A nanobody against a HicA family toxin

The starting design is a nanobody modelled with all three of its CDR loops against a bacterial HicA family toxin, part of a toxin-antitoxin system.

Target sequence: MSKRDKLIQKIMTGKNVSYTEASRVLIDLGYIPKQTSGGSSHITFRKNECEKIVLIQTQNPVKPYIIKQIQEALNGK

Starting nanobody: EVQLVESGGGLVQAGGSLRLSCAASGSNLAVSDNRWYRQAPGKQRELVASIDVFFNIDYVDSVKGRFTISRDNAENTLYLQMNSLKPEDTAVYYCWDEYMGLDDREYWGQGTQVTVSS

Predicted structure:
Amino acid sequence: MSKRDKLIQKIMTGKNVSYTEASRVLIDLGYIPKQTSGGSSHITFRKNECEKIVLIQTQNPVKPYIIKQIQEALNGK
Amino acid sequence: EVQLVESGGGLVQAGGSLRLSCAASGSNLAVSDNRWYRQAPGKQRELVASIDVFFNIDYVDSVKGRFTISRDNAENTLYLQMNSLKPEDTAVYYCWDEYMGLDDREYWGQGTQVTVSS
């Protein structure tokens, strides 16, 4: 099973993922990371008409509600 | 097809400044880690500066305070501002791009010559 497939499986089964792992999946799905002015640890991931997803660089593992957001994005939401 | 095209190199006197540009096409620098490398004649290619996809910046000690890396996502262009140039900065400078999604994709520019005369 590929590195990509293993990571997506982790997310779809609700397992913990790191900030970096979550970010790589979001980028693969076409989200663009945006930095807010003022040097915030919050990174906003945006894609066209999709609901934004906000990650915190120092938050490892990412919170469960973030996992749900990424699951919805993987399903085309 | 991905292309990285460096420009802005040239001949400059010691103490002078140059601004290098790396225009990307076919890739989106907003989702990449980016670096400037340099290679002097007879030497190994060395890292100069980096800016990651999360906006973290780092420099090799020899250029700190003199060089500034930046990335303009709207123009899809990576920059290196080089101030207080020294003859030891003479090298070919290379732009480097690595996609930070789930596919392994890495690209190099062709390089631009920087020559610093005393």

Residues are numbered sequentially along each chain, not by an antibody scheme. All structures and binding changes here are computed predictions rather than observations.

In CDR1, Val31 rests on the target's Ile27 and Ile32. In CDR2, Phe54 meets the target's helical Tyr19 and Ser23, while Phe55 covers its Lys34, Gln35 and Ile43. In CDR3, Tyr99 leans on the target's Ile27, the Gly101 backbone hydrogen-bonds to its Arg24, and Leu102 lies against its Arg4, Arg24, Val25 and Asp28. Each variant carries swaps in the nanobody and is compared with the template, the best design so far.

What does Phe55Ile + Asp103Gly do? It is predicted to be strongly deleterious, and the model cannot place the variant with confidence. Removing Asp103 takes a like charge away from the target's Asp28, but isoleucine may be a poor substitute for the flat ring at 55. The two effects cannot be separated.

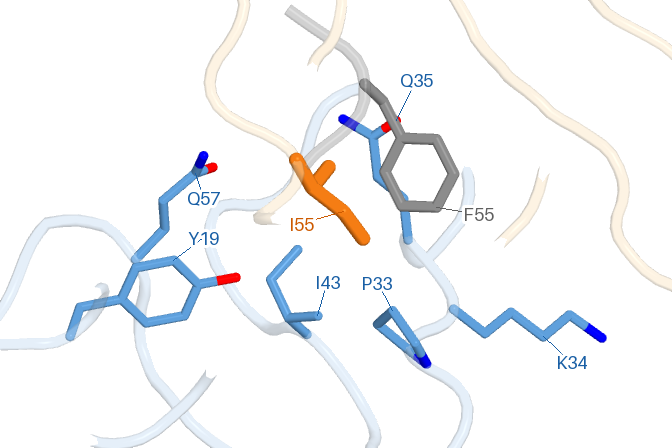
Phe55Ile near the target's Lys34, Gln35 and Ile43, with the old side chain gray, the new one orange and target residues blue. Throughout, dashed lines are the polar contacts of just the one model drawn; some don't hold up in repeat predictions, and the text doesn't count them.

How does Asn28Arg + Phe55Tyr compare? It is inferior by the score. Nanobody position 28 only grazes the target's Ile32 before and after, whereas Tyr55 loses the steady contacts that phenylalanine made. The added hydroxyl may fit badly there, though the arginine could contribute.

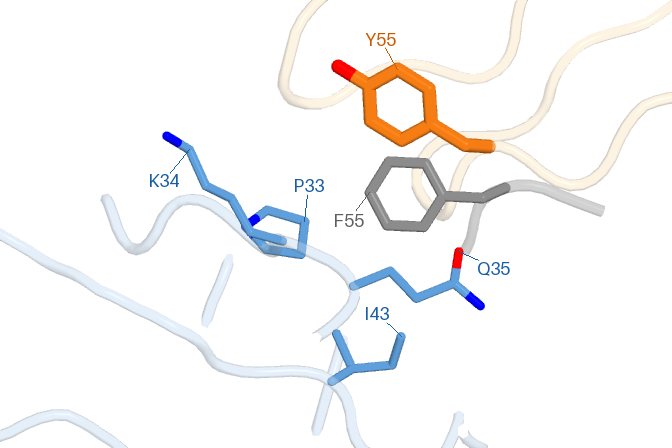
Phe55Tyr beside the target's Pro33, Lys34, Gln35 and Ile43.

What about Phe55Arg + Tyr99Phe? This pair is expected to hurt badly, and no reliable pose emerges. Arginine would bring positive charge toward the target's Lys34, while position 99 keeps its ring but loses its hydroxyl. Either could be responsible.

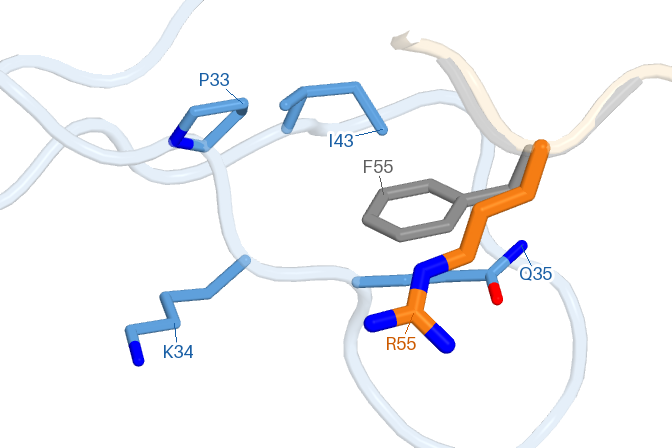
Phe55Arg, laid onto the template's pose, near the target's Lys34, Gln35 and Ile43.

Where does Phe55Lys + Gly101Leu land? Far below the template by the score, with its placement uncertain. Lysine again trades the ring for a positive charge, and leucine adds bulk where a glycine backbone bonded to the target's Arg24.

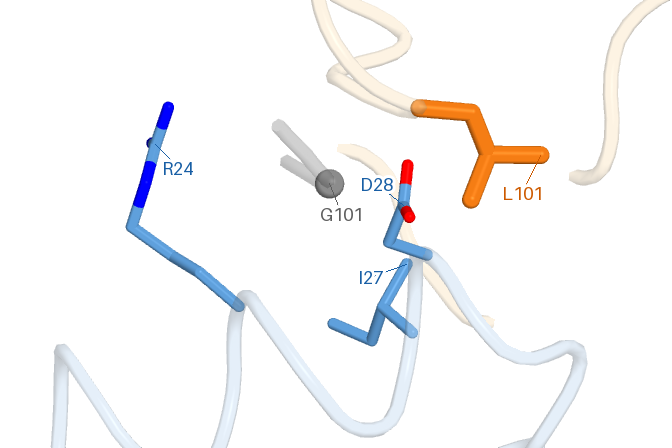
Gly101Leu, superimposed on the template's pose, with the target's Arg24, Ile27 and Asp28.

What follows from Tyr99Asn + Arg105Ile? The prediction is strongly deleterious, without a dependable pose. Arg105 had no lasting contact with the target, so suspicion falls on the small, polar asparagine, which offers the target's Ile27 little to pack against. An effect of Ile105 on loop shape remains possible.

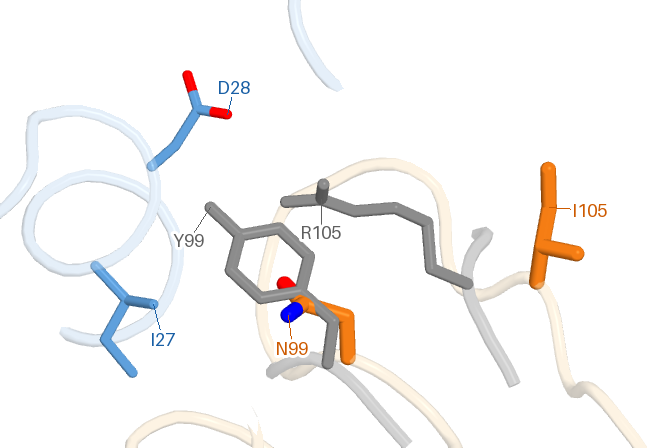
Tyr99Asn + Arg105Ile, shown with the target's Ile27 and Asp28.

And Tyr99Gln + Leu102Ile? It is far inferior by the score, and the binding mode is again unresolved. Glutamine removes the aromatic face from the target's Ile27, while isoleucine keeps position 102 hydrophobic. The lost ring seems the likelier cause.

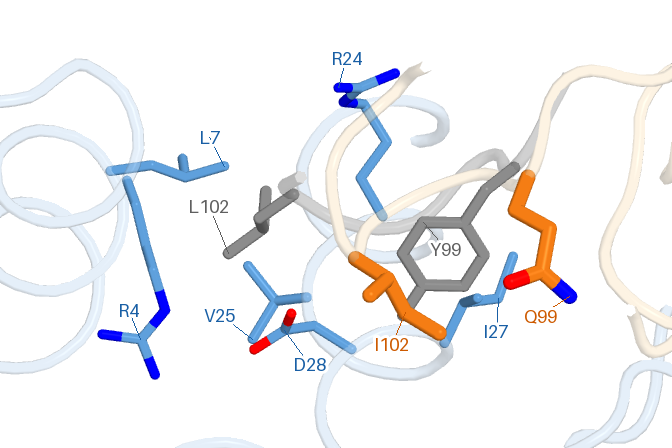
Tyr99Gln + Leu102Ile, laid onto the template's pose, near the target's Arg4, Arg24, Ile27 and Asp28.

What does Asp104Gly do alone? It is expected to hurt a great deal. Asp104 only brushed the target's Lys3, glycine makes no steady contact, and the nanobody's Asp103 no longer sits near the target's Asp28. These contacts do not explain the loss; perhaps glycine leaves CDR3 too flexible.

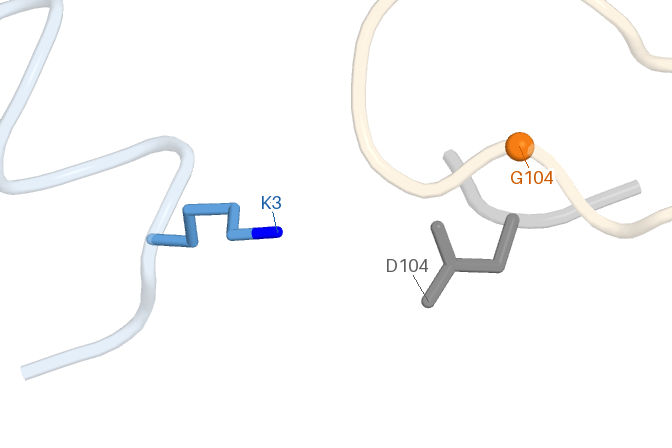
Asp104Gly with the target's Lys3.

How does Val31Pro fare? It is predicted to be highly deleterious, leaving no trustworthy pose. Valine bridged the target's Ile27 and Ile32. Proline is also nonpolar, but it restricts the backbone and lacks an amide hydrogen, so it may distort CDR1.

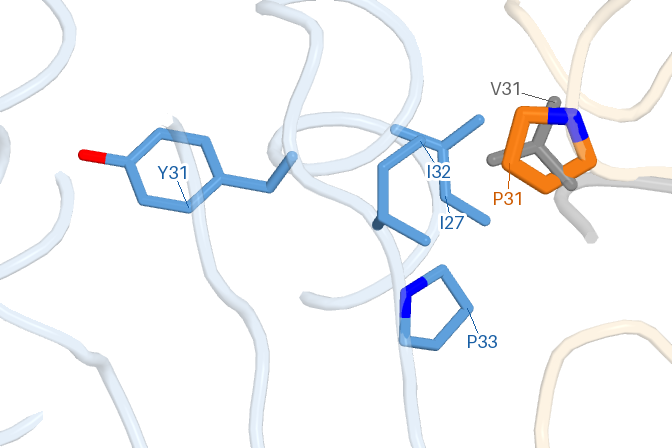
Val31Pro beside the target's Ile27, Tyr31, Ile32 and Pro33.

What comes of Leu102Ile + Asp104Ser? The pair is predicted to be beneficial and becomes the template. Ile102 keeps leucine's partners, also reaches the target's Lys3 and Leu7, and forms a backbone hydrogen bond to its Asp28. Ser104 just skims the target's Arg24. The nanobody's Tyr99 now also bonds to Asp28, and its Asp103 is no longer close to that like charge. CDR3 seems to sit more favorably, though neither swap can claim sole credit.

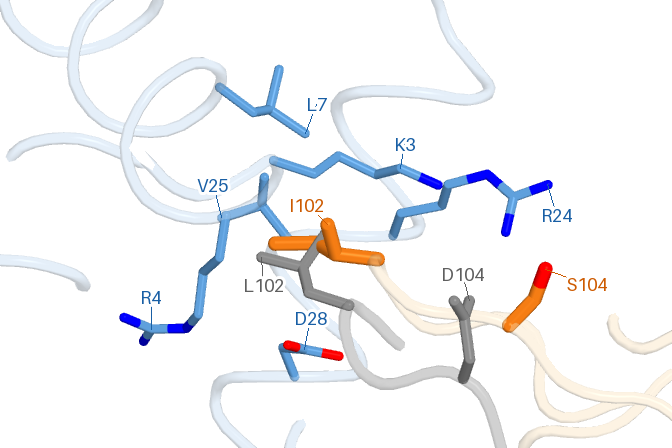
Leu102Ile + Asp104Ser among the target's Lys3, Arg4, Leu7, Arg24, Val25 and Asp28.

What is the effect of Asn28Pro? It is predicted to be neutral, so the template stays. A faint contact with the target's Ile32 disappears, suggesting that this peripheral CDR1 position contributes little.

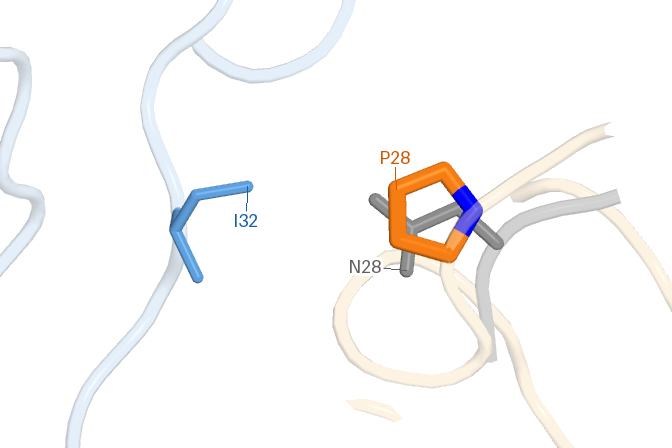
Asn28Pro with the target's Ile32.

How does Val31Leu + Val53Leu do? This variant is expected to hurt. In the template, Val31 now packs only against the target's Ile27; leucine reaches Ile32 as well. Leu53 settles on the target's Pro33, where valine had only grazed Pro33 and Ile27. The added packing does not account for the outcome, though larger side chains might strain the loops.

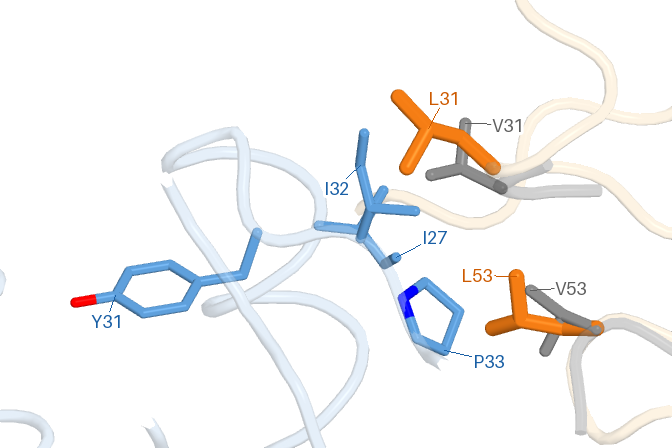
Val31Leu + Val53Leu near the target's Ile27, Tyr31, Ile32 and Pro33.

What happens with Gly101Lys? It is far inferior by the score and cannot be docked convincingly. Glycine bonded to the target's Arg24 through its backbone, and a long, positive side chain may crowd that approach or repel the arginine.

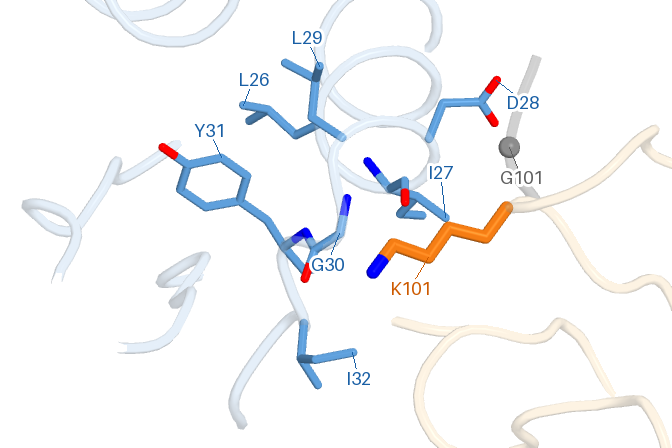
Gly101Lys, overlaid on the template's pose, near the target's Ile27, Asp28 and Ile32.

And Gly101Tyr? It too is expected to hurt severely, with no settled pose. Tyrosine is uncharged, so repulsion cannot be the general explanation. Leucine, lysine and tyrosine all add bulk, which suggests that the bond to the target's Arg24 needs glycine's small size or backbone freedom.

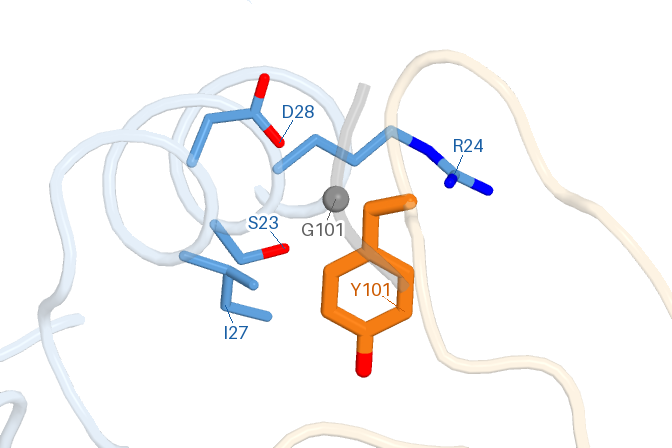
Gly101Tyr, laid onto the template's pose, beside the target's Ser23, Arg24, Ile27 and Asp28.

What does Met100Phe bring? It is superior by the score and is carried forward as the template. Methionine made only glancing contact with the target's Arg24 and Ile27. Phenylalanine packs against both and against Thr20, and its backbone hydrogen-bonds to Arg24. A rigid ring plausibly covers this helix face better than a flexible chain. Elsewhere, Val31 regains the target's Ile32 and Phe55 its Ile43, while Phe54 leaves the target's Phe45.

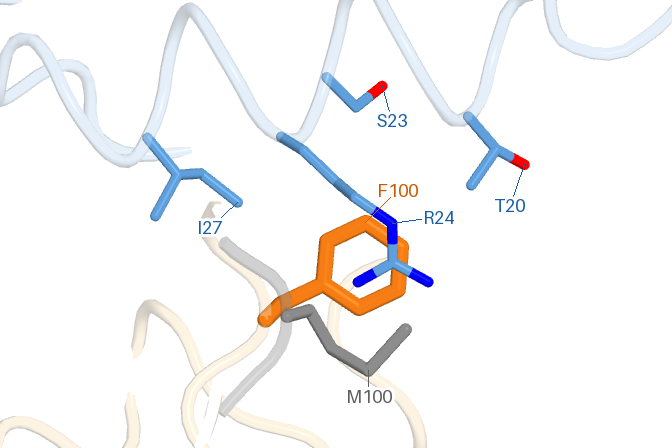
Met100Phe with the target's Thr20, Ser23, Arg24 and Ile27.

Where does Ile102Leu + Asp103Asn stand? It is about level by the score, and the template is unchanged. Leucine gives up the target's Leu7 but keeps the other packing and the backbone bond to Asp28. Asn103 loses aspartate's light touch on the target's Lys3 and Arg4. Either hydrophobic residue seems workable at 102, so the earlier gain may not have come from isoleucine alone.

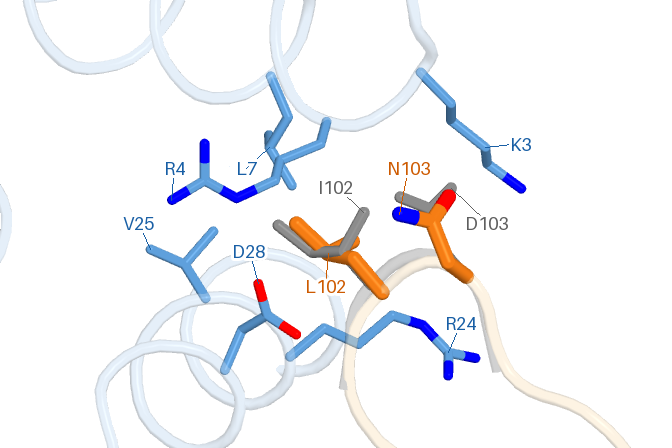
Ile102Leu + Asp103Asn near the target's Lys3, Arg4, Leu7, Arg24 and Asp28.

What of Val31His + Phe100Glu? The pair is predicted to be strongly deleterious, and its placement is unreliable. Both swaps put polar groups where nonpolar side chains covered the target's Ile27. Glutamate could in principle pair with the target's Arg24, but nothing here shows that it does.

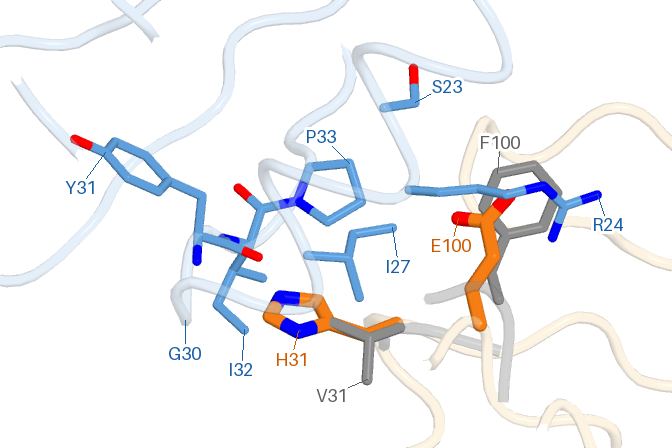
Val31His + Phe100Glu, superimposed on the template's pose, near the target's Arg24, Ile27 and Ile32.

How does Ala30Lys + Phe100Gly turn out? It is inferior by the score. Lys30 lies against the target's Ile32, which alanine only brushed along with Pro33, and the nanobody's Val53 gains contact with the target's Ile27. Gly100, however, loses the target's Thr20 and the backbone bond, and scarcely reaches Arg24 and Ile27. Losing the ring probably outweighs the new contacts.

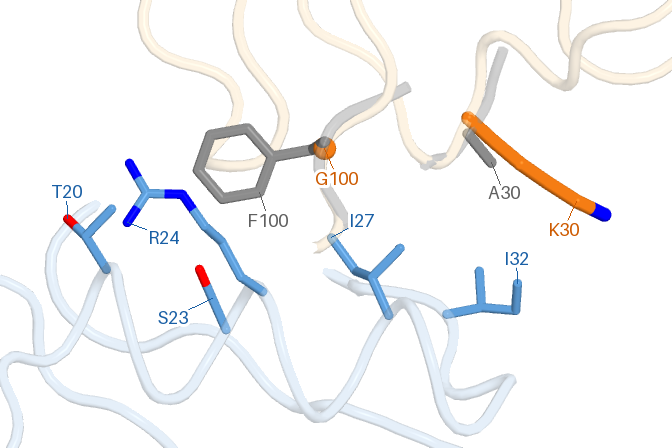
Ala30Lys + Phe100Gly with the target's Thr20, Ser23, Arg24, Ile27 and Ile32.

The best design overall carries Met100Phe + Leu102Ile + Asp104Ser. It is far superior to the start by the score, and its interface is predicted with confidence.

Final nanobody: EVQLVESGGGLVQAGGSLRLSCAASGSNLAVSDNRWYRQAPGKQRELVASIDVFFNIDYVDSVKGRFTISRDNAENTLYLQMNSLKPEDTAVYYCWDEYFGIDSREYWGQGTQVTVSS

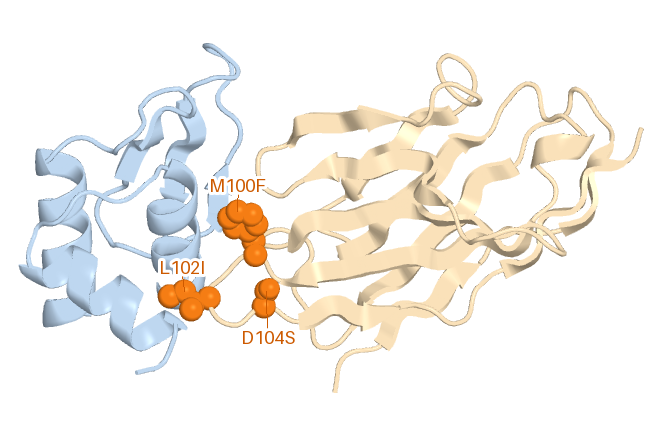
The whole final complex, with the target pale blue, the nanobody pale orange and side chains that differ from the start as orange spheres.

What, then, does this target want? The predictions favor nonpolar cover for its Ile27, supplied by the nanobody's Val31, Tyr99 and Phe100. They favor a branched hydrophobic residue at 102, against the target's Arg4, Arg24 and Val25. The target's charged residues are met by uncharged hydrogen-bonding partners: the Phe100 backbone for Arg24, and Tyr99 and the Ile102 backbone for Asp28. In CDR2, Phe55 covers the target's Pro33, Lys34, Gln35 and Ile43, and every variant replacing it scores lower, though always with a second swap. Phe54, never varied, covers the target's Tyr19, Ser23, Ile43 and Gln57.

The predictions argue against bulk at nanobody position 101, proline at 31 and glycine at 104, where serine is accommodated. Less directly, they discourage giving up the aromatic rings at 55, 99 and 100, especially for charged or polar side chains.